# Fitting a Helical Minibinder to a HEPN Domain

A surface that mixes oily and charged side chains poses a double problem: a binder must shield the nonpolar groups from water without leaving buried charges unpaired. The target here, a HEPN domain-containing protein from the Asgard group, offered such a site, with leucine, isoleucine and aromatic rings among lysines and acidic residues.

Target sequence: MFDTEEYNRWMNEANNTFKSAIVDKENGFYNWCCFKCHQAAEFAIKALLYGLGSTPFGNSLTKMVNDLKNQKMNVSLILTSCKKLDLHYIPSRYPNAHPTGSPFEYHDEKIAGDALENAKKILDFVEENKK

Starting minibinder, 86 residues long: NRRFREIMQLMRLYLEDLDGGELDIAALKSTRSMARELLAEAEADGDDDQVWAVESILDALEFLLEQARAAAEAAGEDGDDDDDDQ

In silico complex, binder last:
Amino acid sequence: MFDTEEYNRWMNEANNTFKSAIVDKENGFYNWCCFKCHQAAEFAIKALLYGLGSTPFGNSLTKMVNDLKNQKMNVSLILTSCKKLDLHYIPSRYPNAHPTGSPFEYHDEKIAGDALENAKKILDFVEENKK
Amino acid sequence: NRRFREIMQLMRLYLEDLDGGELDIAALKSTRSMARELLAEAEADGDDDQVWAVESILDALEFLLEQARAAAEAAGEDGDDDDDDQ
Repeated sequence: MFDTEEYNRWMNEANNTFKSAIVDKENGFYNWCCFKCHQAAEFAIKALLYGLGSTPFGNSLTKMVNDLKNQKMNVSLILTSCKKLDLHYIPSRYPNAHPTGSPFEYHDEKIAGDALENAKKILDFVEENKK
Repeated sequence: NRRFREIMQLMRLYLEDLDGGELDIAALKSTRSMARELLAEAEADGDDDQVWAVESILDALEFLLEQARAAAEAAGEDGDDDDDDQ
């Protein structure tokens, strides 16, 4: 029995967060774009898992998608996207704590665009696999 | 942490090369060894955020190694180099 109401709550948050990520990229906030792409994908995967009656923990997309494999889904379609977003997310959580004098700049327009593309793939996958 | 930044720079390069099939198995194994050392240190320090970060890197490296081995097999290469990193 699929919990459509719980799915919709999480998926609405996913869609809103994804729209906000687009705005951040348009304004040059590439680290925030990557952070929000990860959050949007997390909400979408959680929407599907909660709809299916699972209880996901944490915020690793790669770990959460393993629960979808147990539901007979072909997660190979989004596995690379999950791994990319998890990796882009890592520096967005840490390096912004070192703004002064840091020479390392992981996030740029290309990485932000990649994050949006991969987040979109995950959101589309979740919508296609909704019951 | 300088080693963490070096690993992230390498991971960015590996991900850019993923669709091109130009992944270097030896480089991936070397990066995996560095990440395993960082994981052990983060676990010893109780740094849950760092543990999460390095585990995510290790999961991605195992995936990249699988892709690199599959590409090598398709090209007719037959190596026995996947067990020397234990």

All structures, and all verdicts on whether a swap strengthened, weakened or preserved binding, were computed rather than measured. Each mutant carried two swaps in the binder and was compared with the baseline, the best design up to that point.

## Helices 1 and 3 against the target

The first mutant combined Arg12Asp and Asp59Ser, and next to the baseline it was predicted to bind worse. Arg12, on binder helix 1, had formed a salt bridge with target Asp108, hydrogen-bonded to the backbone of target Tyr106 and rested against that residue and Ile111. Asp59, on binder helix 3, had a backbone hydrogen bond with target Lys83. The mutant could not be placed reliably. An acid facing target Asp108 would plausibly be repelled, though either swap could have contributed.

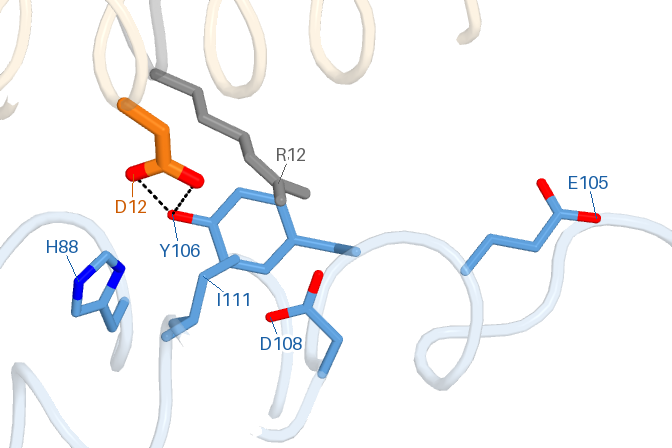
Arg12Asp, with the old side chain in gray, the new one in orange, and target residues including Tyr106, Asp108 and Ile111 in blue. Only one of the repeated predictions is pictured each time, with dashes for its possible hydrogen bonds; the text follows the consensus of the predictions, so the two can differ.

Introduced together into helix 3, Trp52Gln and Ala60Gln were a predicted setback. The tryptophan had lain against target Tyr89 and Ile90 and hydrogen-bonded to target Asn59, while the alanine touched target Leu87. No dependable model emerged. Glutamine can form hydrogen bonds but lacks an indole's broad face, so lost nonpolar contact was a reasonable suspect.

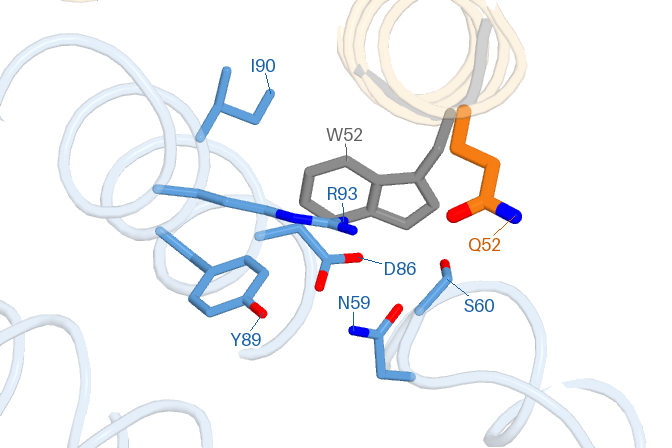
Trp52Gln, laid onto the earlier design's pose, near target Asn59, Tyr89 and Ile90.

With Met8Leu and Gln9Met on helix 1, the binder's modelled hold was essentially unchanged, and the baseline stayed. Binder Met8 had nestled among target Leu87, Ile90, Pro91 and Tyr106, whereas the shorter leucine only grazed Ile90 and Tyr106. Methionine at position 9 met target Phe104, as glutamine had. Lighter nonpolar contact at position 8 seemed tolerable, at least in this pairing.

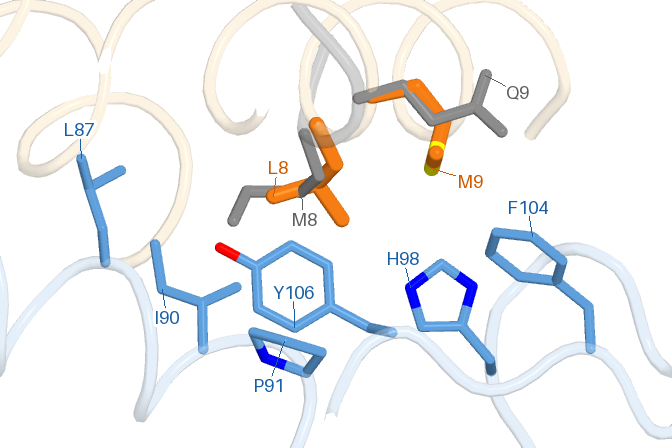
Met8Leu and Gln9Met, with target Ile90, Phe104 and Tyr106.

With Met8Lys and Ala60Glu, computed binding came out weaker than for the baseline. Both swaps put charges where nonpolar side chains had touched target Leu87. Stripping water from charged groups is costly, which may explain the loss, although the mutant's placement was too uncertain to confirm this.

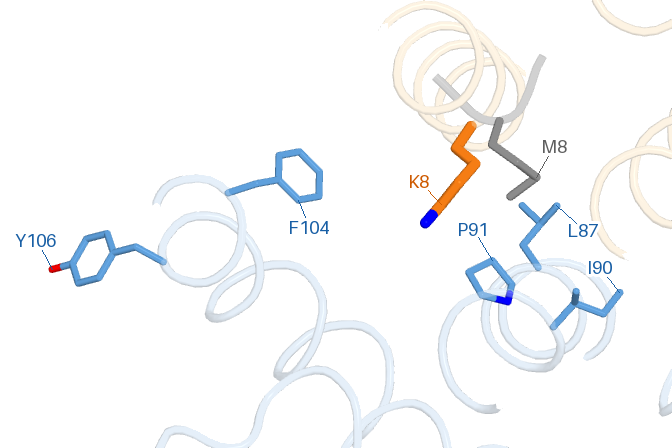
Met8Lys beside target Leu87, Ile90, Pro91 and Tyr106.

The Gln50Tyr and Ala60Tyr mutant was predicted to bind about as well as the baseline and was not kept. On binder helix 3, Tyr50 leaned on target Tyr94, which glutamine had only brushed, and Tyr60 reached target Lys83 as well as Leu87. Binder Ser56 gained contact with target Ile90, while binder Phe63 lost target Leu79. Extra contact did not guarantee improvement.

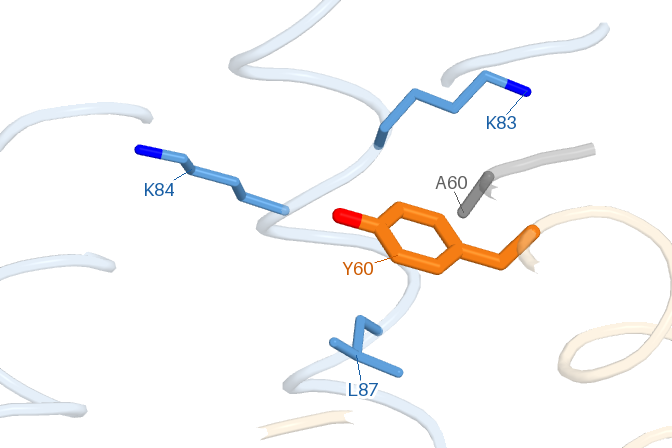
Ala60Tyr near target Lys83, Lys84 and Leu87.

Arg12Trp with Ala60Gln set predicted binding back. Tryptophan could not reproduce arginine's salt bridge to target Asp108, and glutamine put a polar group where alanine had met target Leu87. No trustworthy arrangement was found, and because Ala60Gln had appeared in another weaker mutant, the lost charge was only one possible cause.

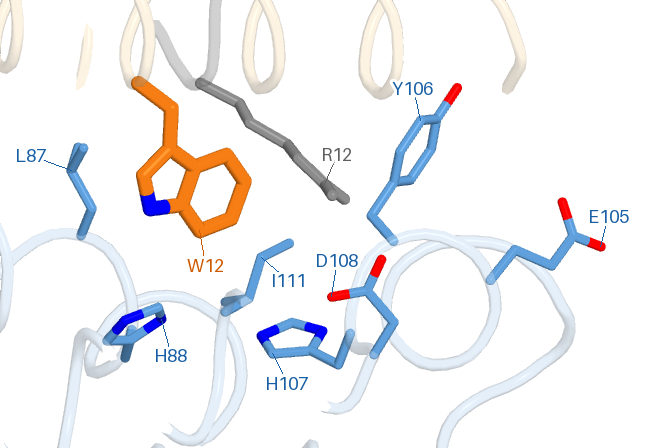
Arg12Trp among target His88, Tyr106, Asp108 and Ile111.

With Met8Phe and Leu15Ala, the modelled grip loosened. Leu15, on binder helix 1, had contacted target Lys84 and Leu87. Alanine would probably fall short of them, while a rigid ring might fit poorly where flexible methionine had lain beside target Ile90 and Pro91. Without a reliable structure, both ideas remained inferences.

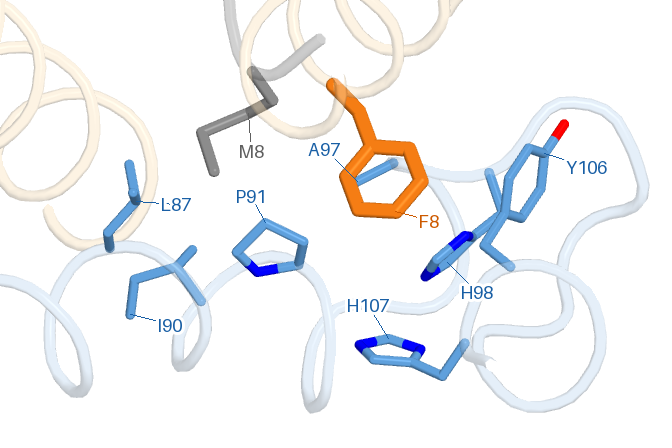
Met8Phe with target Leu87, Ile90, Pro91 and Tyr106.

## The flanks at target Tyr94 and Lys83

With Phe4Val and Gln50Arg, predicted binding came out about equal to the baseline, which was retained. Position 4 on helix 1 traded contact with target Ile90 for target Tyr94, and the new arginine also settled against that ring. Binder Ser56 picked up target Ile90 as binder Ala60 left target Leu87, so gains and losses may have cancelled.

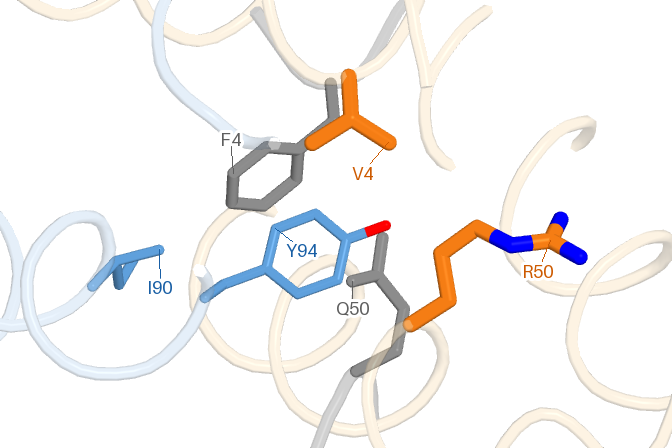
Phe4Val and Gln50Arg beside target Ile90 and Tyr94.

Next to the baseline, the Phe63Trp and Gly79Pro mutant was predicted to bind better, and both swaps were carried forward. On helix 3, tryptophan kept phenylalanine's contacts with target Thr80 and Lys83 but not Leu79. Binder position 79, in a loop, had no lasting target contact before or after. Binder Ser56 again gained target Ile90, and binder Ala60 lost target Leu87. Those shifts had also accompanied a neutral result, so the contacts did not explain the gain.

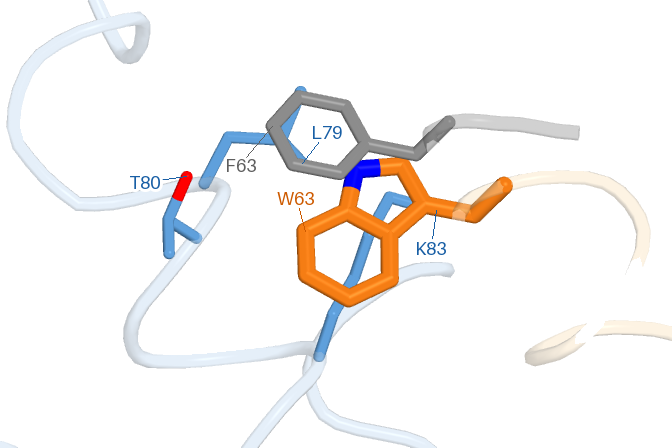
Phe63Trp near target Leu79, Thr80 and Lys83.

Introduced into this new baseline, Leu15Trp and Trp63Gln were a large predicted setback. The complex could not be modelled with confidence. Tryptophan may have been too bulky for leucine's place against target Leu87, while glutamine removed the aromatic surface that had met target Thr80 and Lys83.

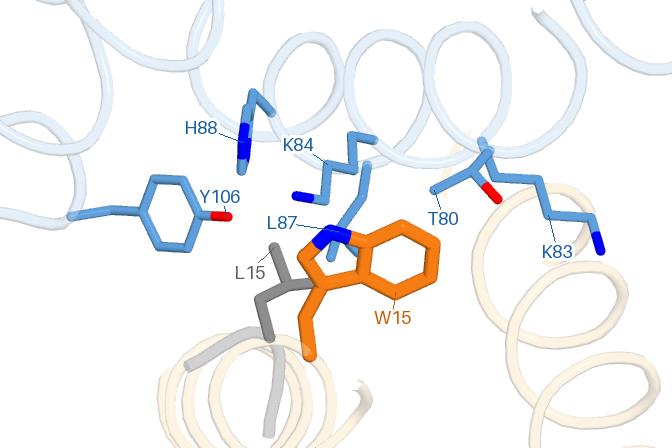
Leu15Trp with target Lys84, Leu87 and His88.

## Around target Asp108 and Ile111

With Asn1Lys and Arg12Tyr, the computed hold slackened. Binder Asn1 had skimmed target Ala97, and lysine found no steady partner. The tyrosine lay against target Leu87, His88 and Tyr106, hydrogen-bonding to the latter two, while the binder shifted and its Trp63 reached target Leu79. These contacts apparently did not repay the loss of target Ile111 and the salt bridge to target Asp108.

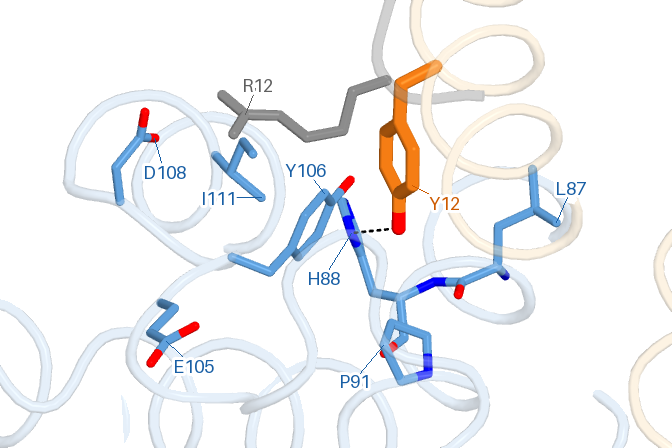
Arg12Tyr among target Leu87, His88, Tyr106 and Asp108.

With Arg12Lys and Asp49Glu, predicted binding came out stronger, and this mutant became the baseline. Lysine preserved arginine's interactions with the target: the Asp108 salt bridge, the hydrogen bond to the Tyr106 backbone, and contact with Tyr106 and Ile111. On helix 3, the aspartate had rested on target Tyr94, whereas glutamate only brushed target Arg93 and Tyr94. Keeping the positive charge probably protected the interface, but the source of the gain was unclear.

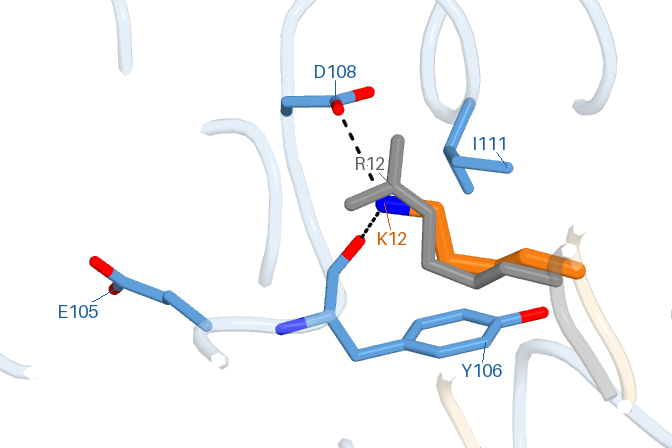
Arg12Lys beside target Glu105, Tyr106, Asp108 and Ile111.

Against that baseline, the Gln9Leu and Leu15Asp mutant was predicted to bind far worse. Binder position 9 still touched target Phe104. The aspartate gave up leucine's contact with target Leu87 and formed a salt bridge with target Lys84, but also sat close to target Asp114. Lost nonpolar contact and repulsion between the acids likely outweighed the new ion pair.

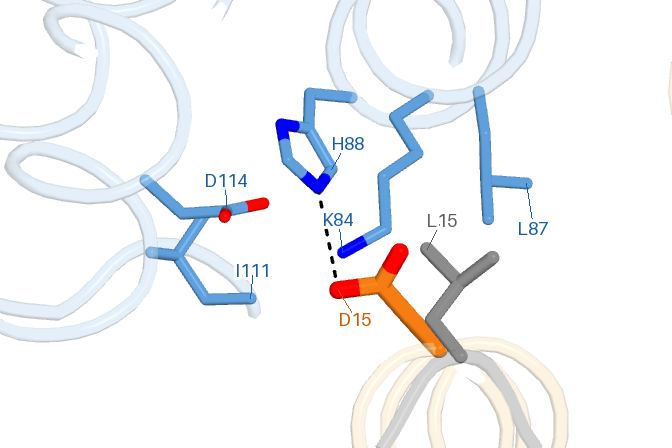
Leu15Asp near target Lys84, Leu87 and Asp114.

## Target Tyr94, Leu87 and the Phe104 loop

Ala27Ser with Gln50Leu was a predicted improvement, and both swaps joined the baseline. Position 27, on binder helix 2, made no persistent target contact in either form. Leucine sat against target Tyr94, which glutamine had hardly reached. A nonpolar side chain may have suited the ring, but tyrosine and arginine had also reached it without a net gain, and a contribution from the serine could not be excluded.

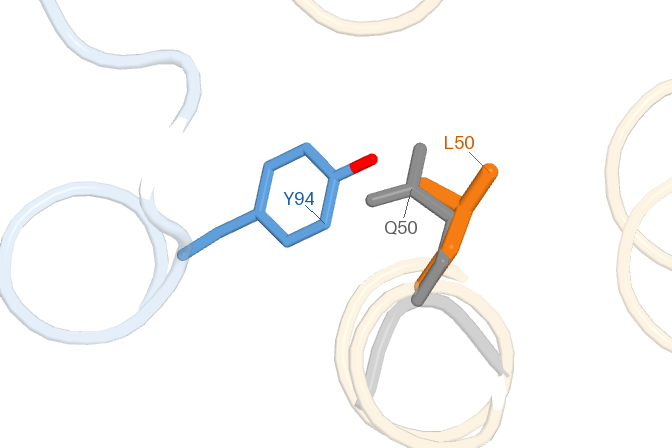
Gln50Leu beside target Tyr94.

With Met11Phe and Leu50Phe, the modelled hold loosened greatly. Position 11 on helix 1 still met target Leu87, and position 50 still met target Tyr94, so the contacts offered no explanation. Rigid rings may have fitted less well than the aliphatic chains, perhaps especially at position 11, since tyrosine had earlier been tolerated at 50.

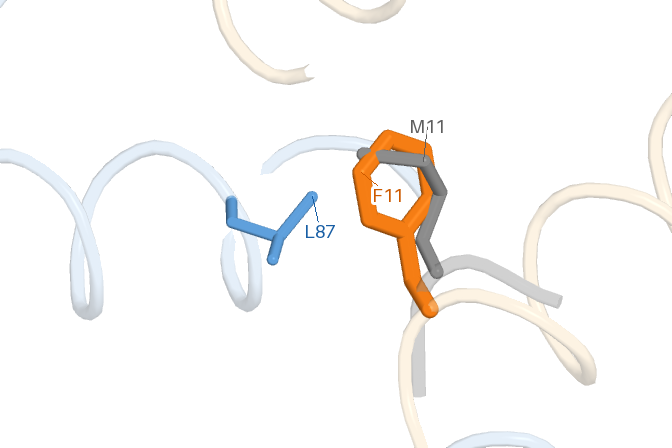
Met11Phe beside target Leu87.

With Gln9Arg and Gln67Glu, computed binding came out stronger, and the pair was carried forward. Arginine lay against target Phe104 as glutamine had, and position 67 on helix 3 had no steady partner either way. Binder Ile57 gained target Ile90, while binder Trp63 lost target Thr80. Arginine can interact favorably with aromatic rings, but neither swap could be credited alone.

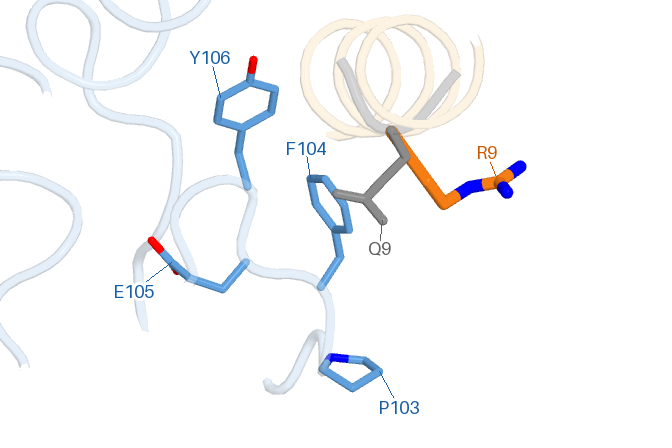
Gln9Arg near target Pro103, Phe104, Glu105 and Tyr106.

Compared with the updated baseline, the Met11Glu and Ala53Gly mutant was predicted to bind far worse. The methionine had covered target Leu87, and the alanine, on helix 3, had touched target Tyr94. No reliable placement emerged. A charge beside leucine was probably unfavorable, while glycine removed a methyl group and may have destabilized the helix.

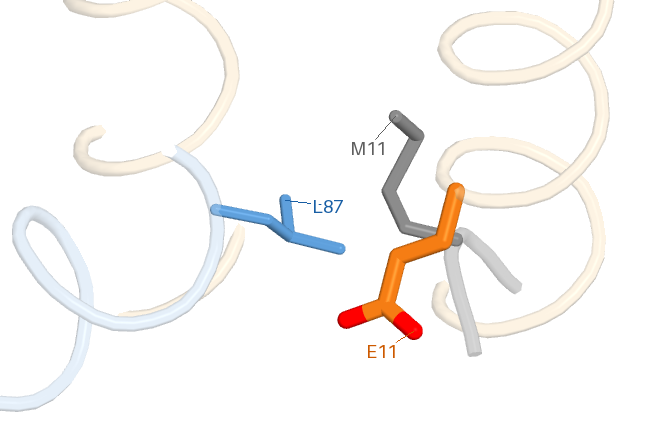
Met11Glu with target Leu87.

Met11Lys with Leu50Gln was a severe setback for predicted binding. Charged and polar side chains replaced the nonpolar partners of target Leu87 and Tyr94, and the bound arrangement was again uncertain. Binder position 11 seemed to suit neither sign of charge, although undoing the leucine at position 50 may also have mattered.

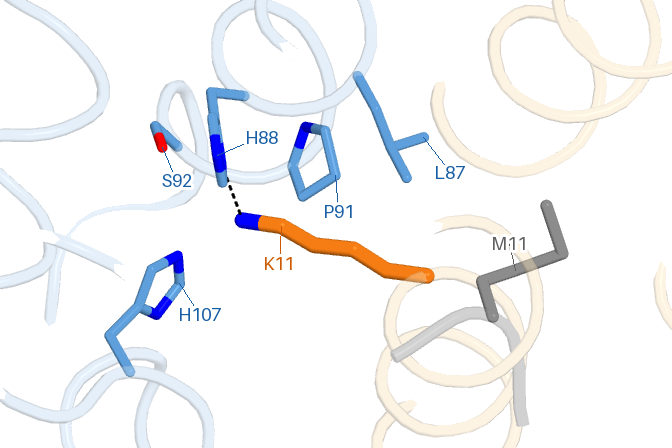
Met11Lys near target Leu87, His88 and Pro91.

With Lys12Glu and Leu18Tyr, the predicted hold weakened sharply. Glutamate hydrogen-bonded to target Tyr106 and touched target Ile111, but the salt bridge to target Asp108 was gone. The tyrosine, on helix 1, reached target Thr80, where leucine had made no steady contact, and binder Glu49 gained a backbone hydrogen bond with target Tyr94. Meanwhile binder Arg5, Arg9 and Leu50 lost target Asn96, Phe104 and Tyr94, respectively. Charge reversal was the likely cause, as every mutant lacking a positive charge at position 12 had fared worse.

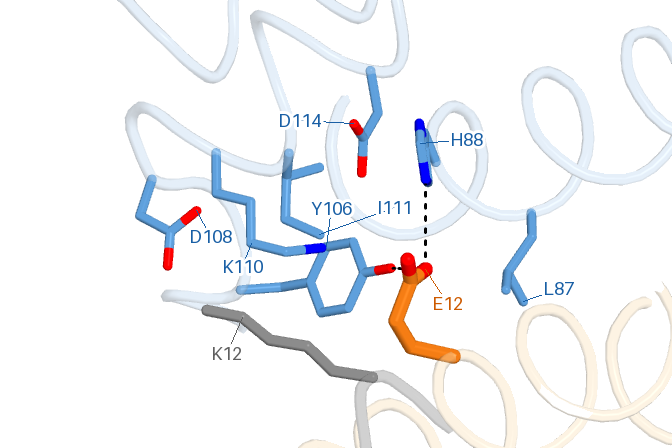
Lys12Glu among target Tyr106, Asp108 and Ile111.

## The whole interface

The best design carried Gln9Arg, Arg12Lys, Ala27Ser, Asp49Glu, Gln50Leu, Phe63Trp, Gln67Glu and Gly79Pro. It was predicted to bind far better than the start, and its interface was modelled with confidence.

Final sequence: NRRFREIMRLMKLYLEDLDGGELDIASLKSTRSMARELLAEAEADGDDELVWAVESILDALEWLLEEARAAAEAAGEDPDDDDDDQ

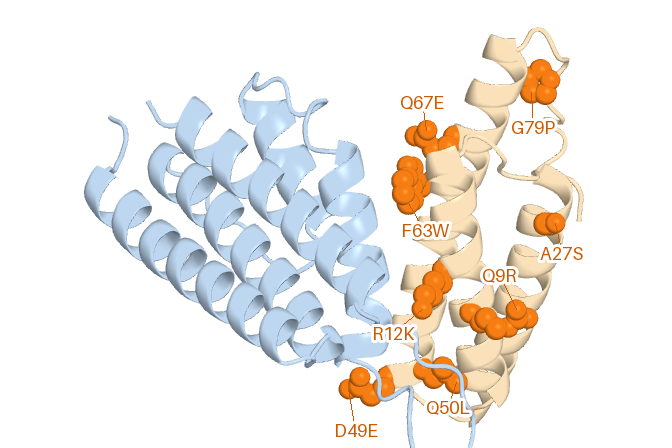
The final complex, with the target in pale blue, the binder in pale orange, and side chains that differ from the start as orange spheres.

Because swaps came in pairs, the preferences of single positions remained inferences. On binder helix 1, the predictions favored lysine or arginine at position 12, pairing with target Asp108 and hydrogen-bonding to the target's Tyr106 backbone. They also favored medium-sized aliphatic side chains: methionine at 11 and leucine at 15 against target Leu87, and methionine or leucine at 8 near target Tyr106. Position 9 was more permissive, with arginine against target Phe104 in the best design.

On binder helix 3, the predictions favored tryptophan at 52 against target Tyr89 and Ile90, leucine at 50 and alanine at 53 against target Tyr94, and an aromatic residue at 63 beside target Lys83.

They disfavored removing or reversing the charge at binder position 12, placing charges or bulky rings at 8, 11 or 15, and trading the interface tryptophans for glutamine. New hydrogen bonds or salt bridges did not rescue predicted binding when they came at the expense of the contacts with target Leu87 or Asp108.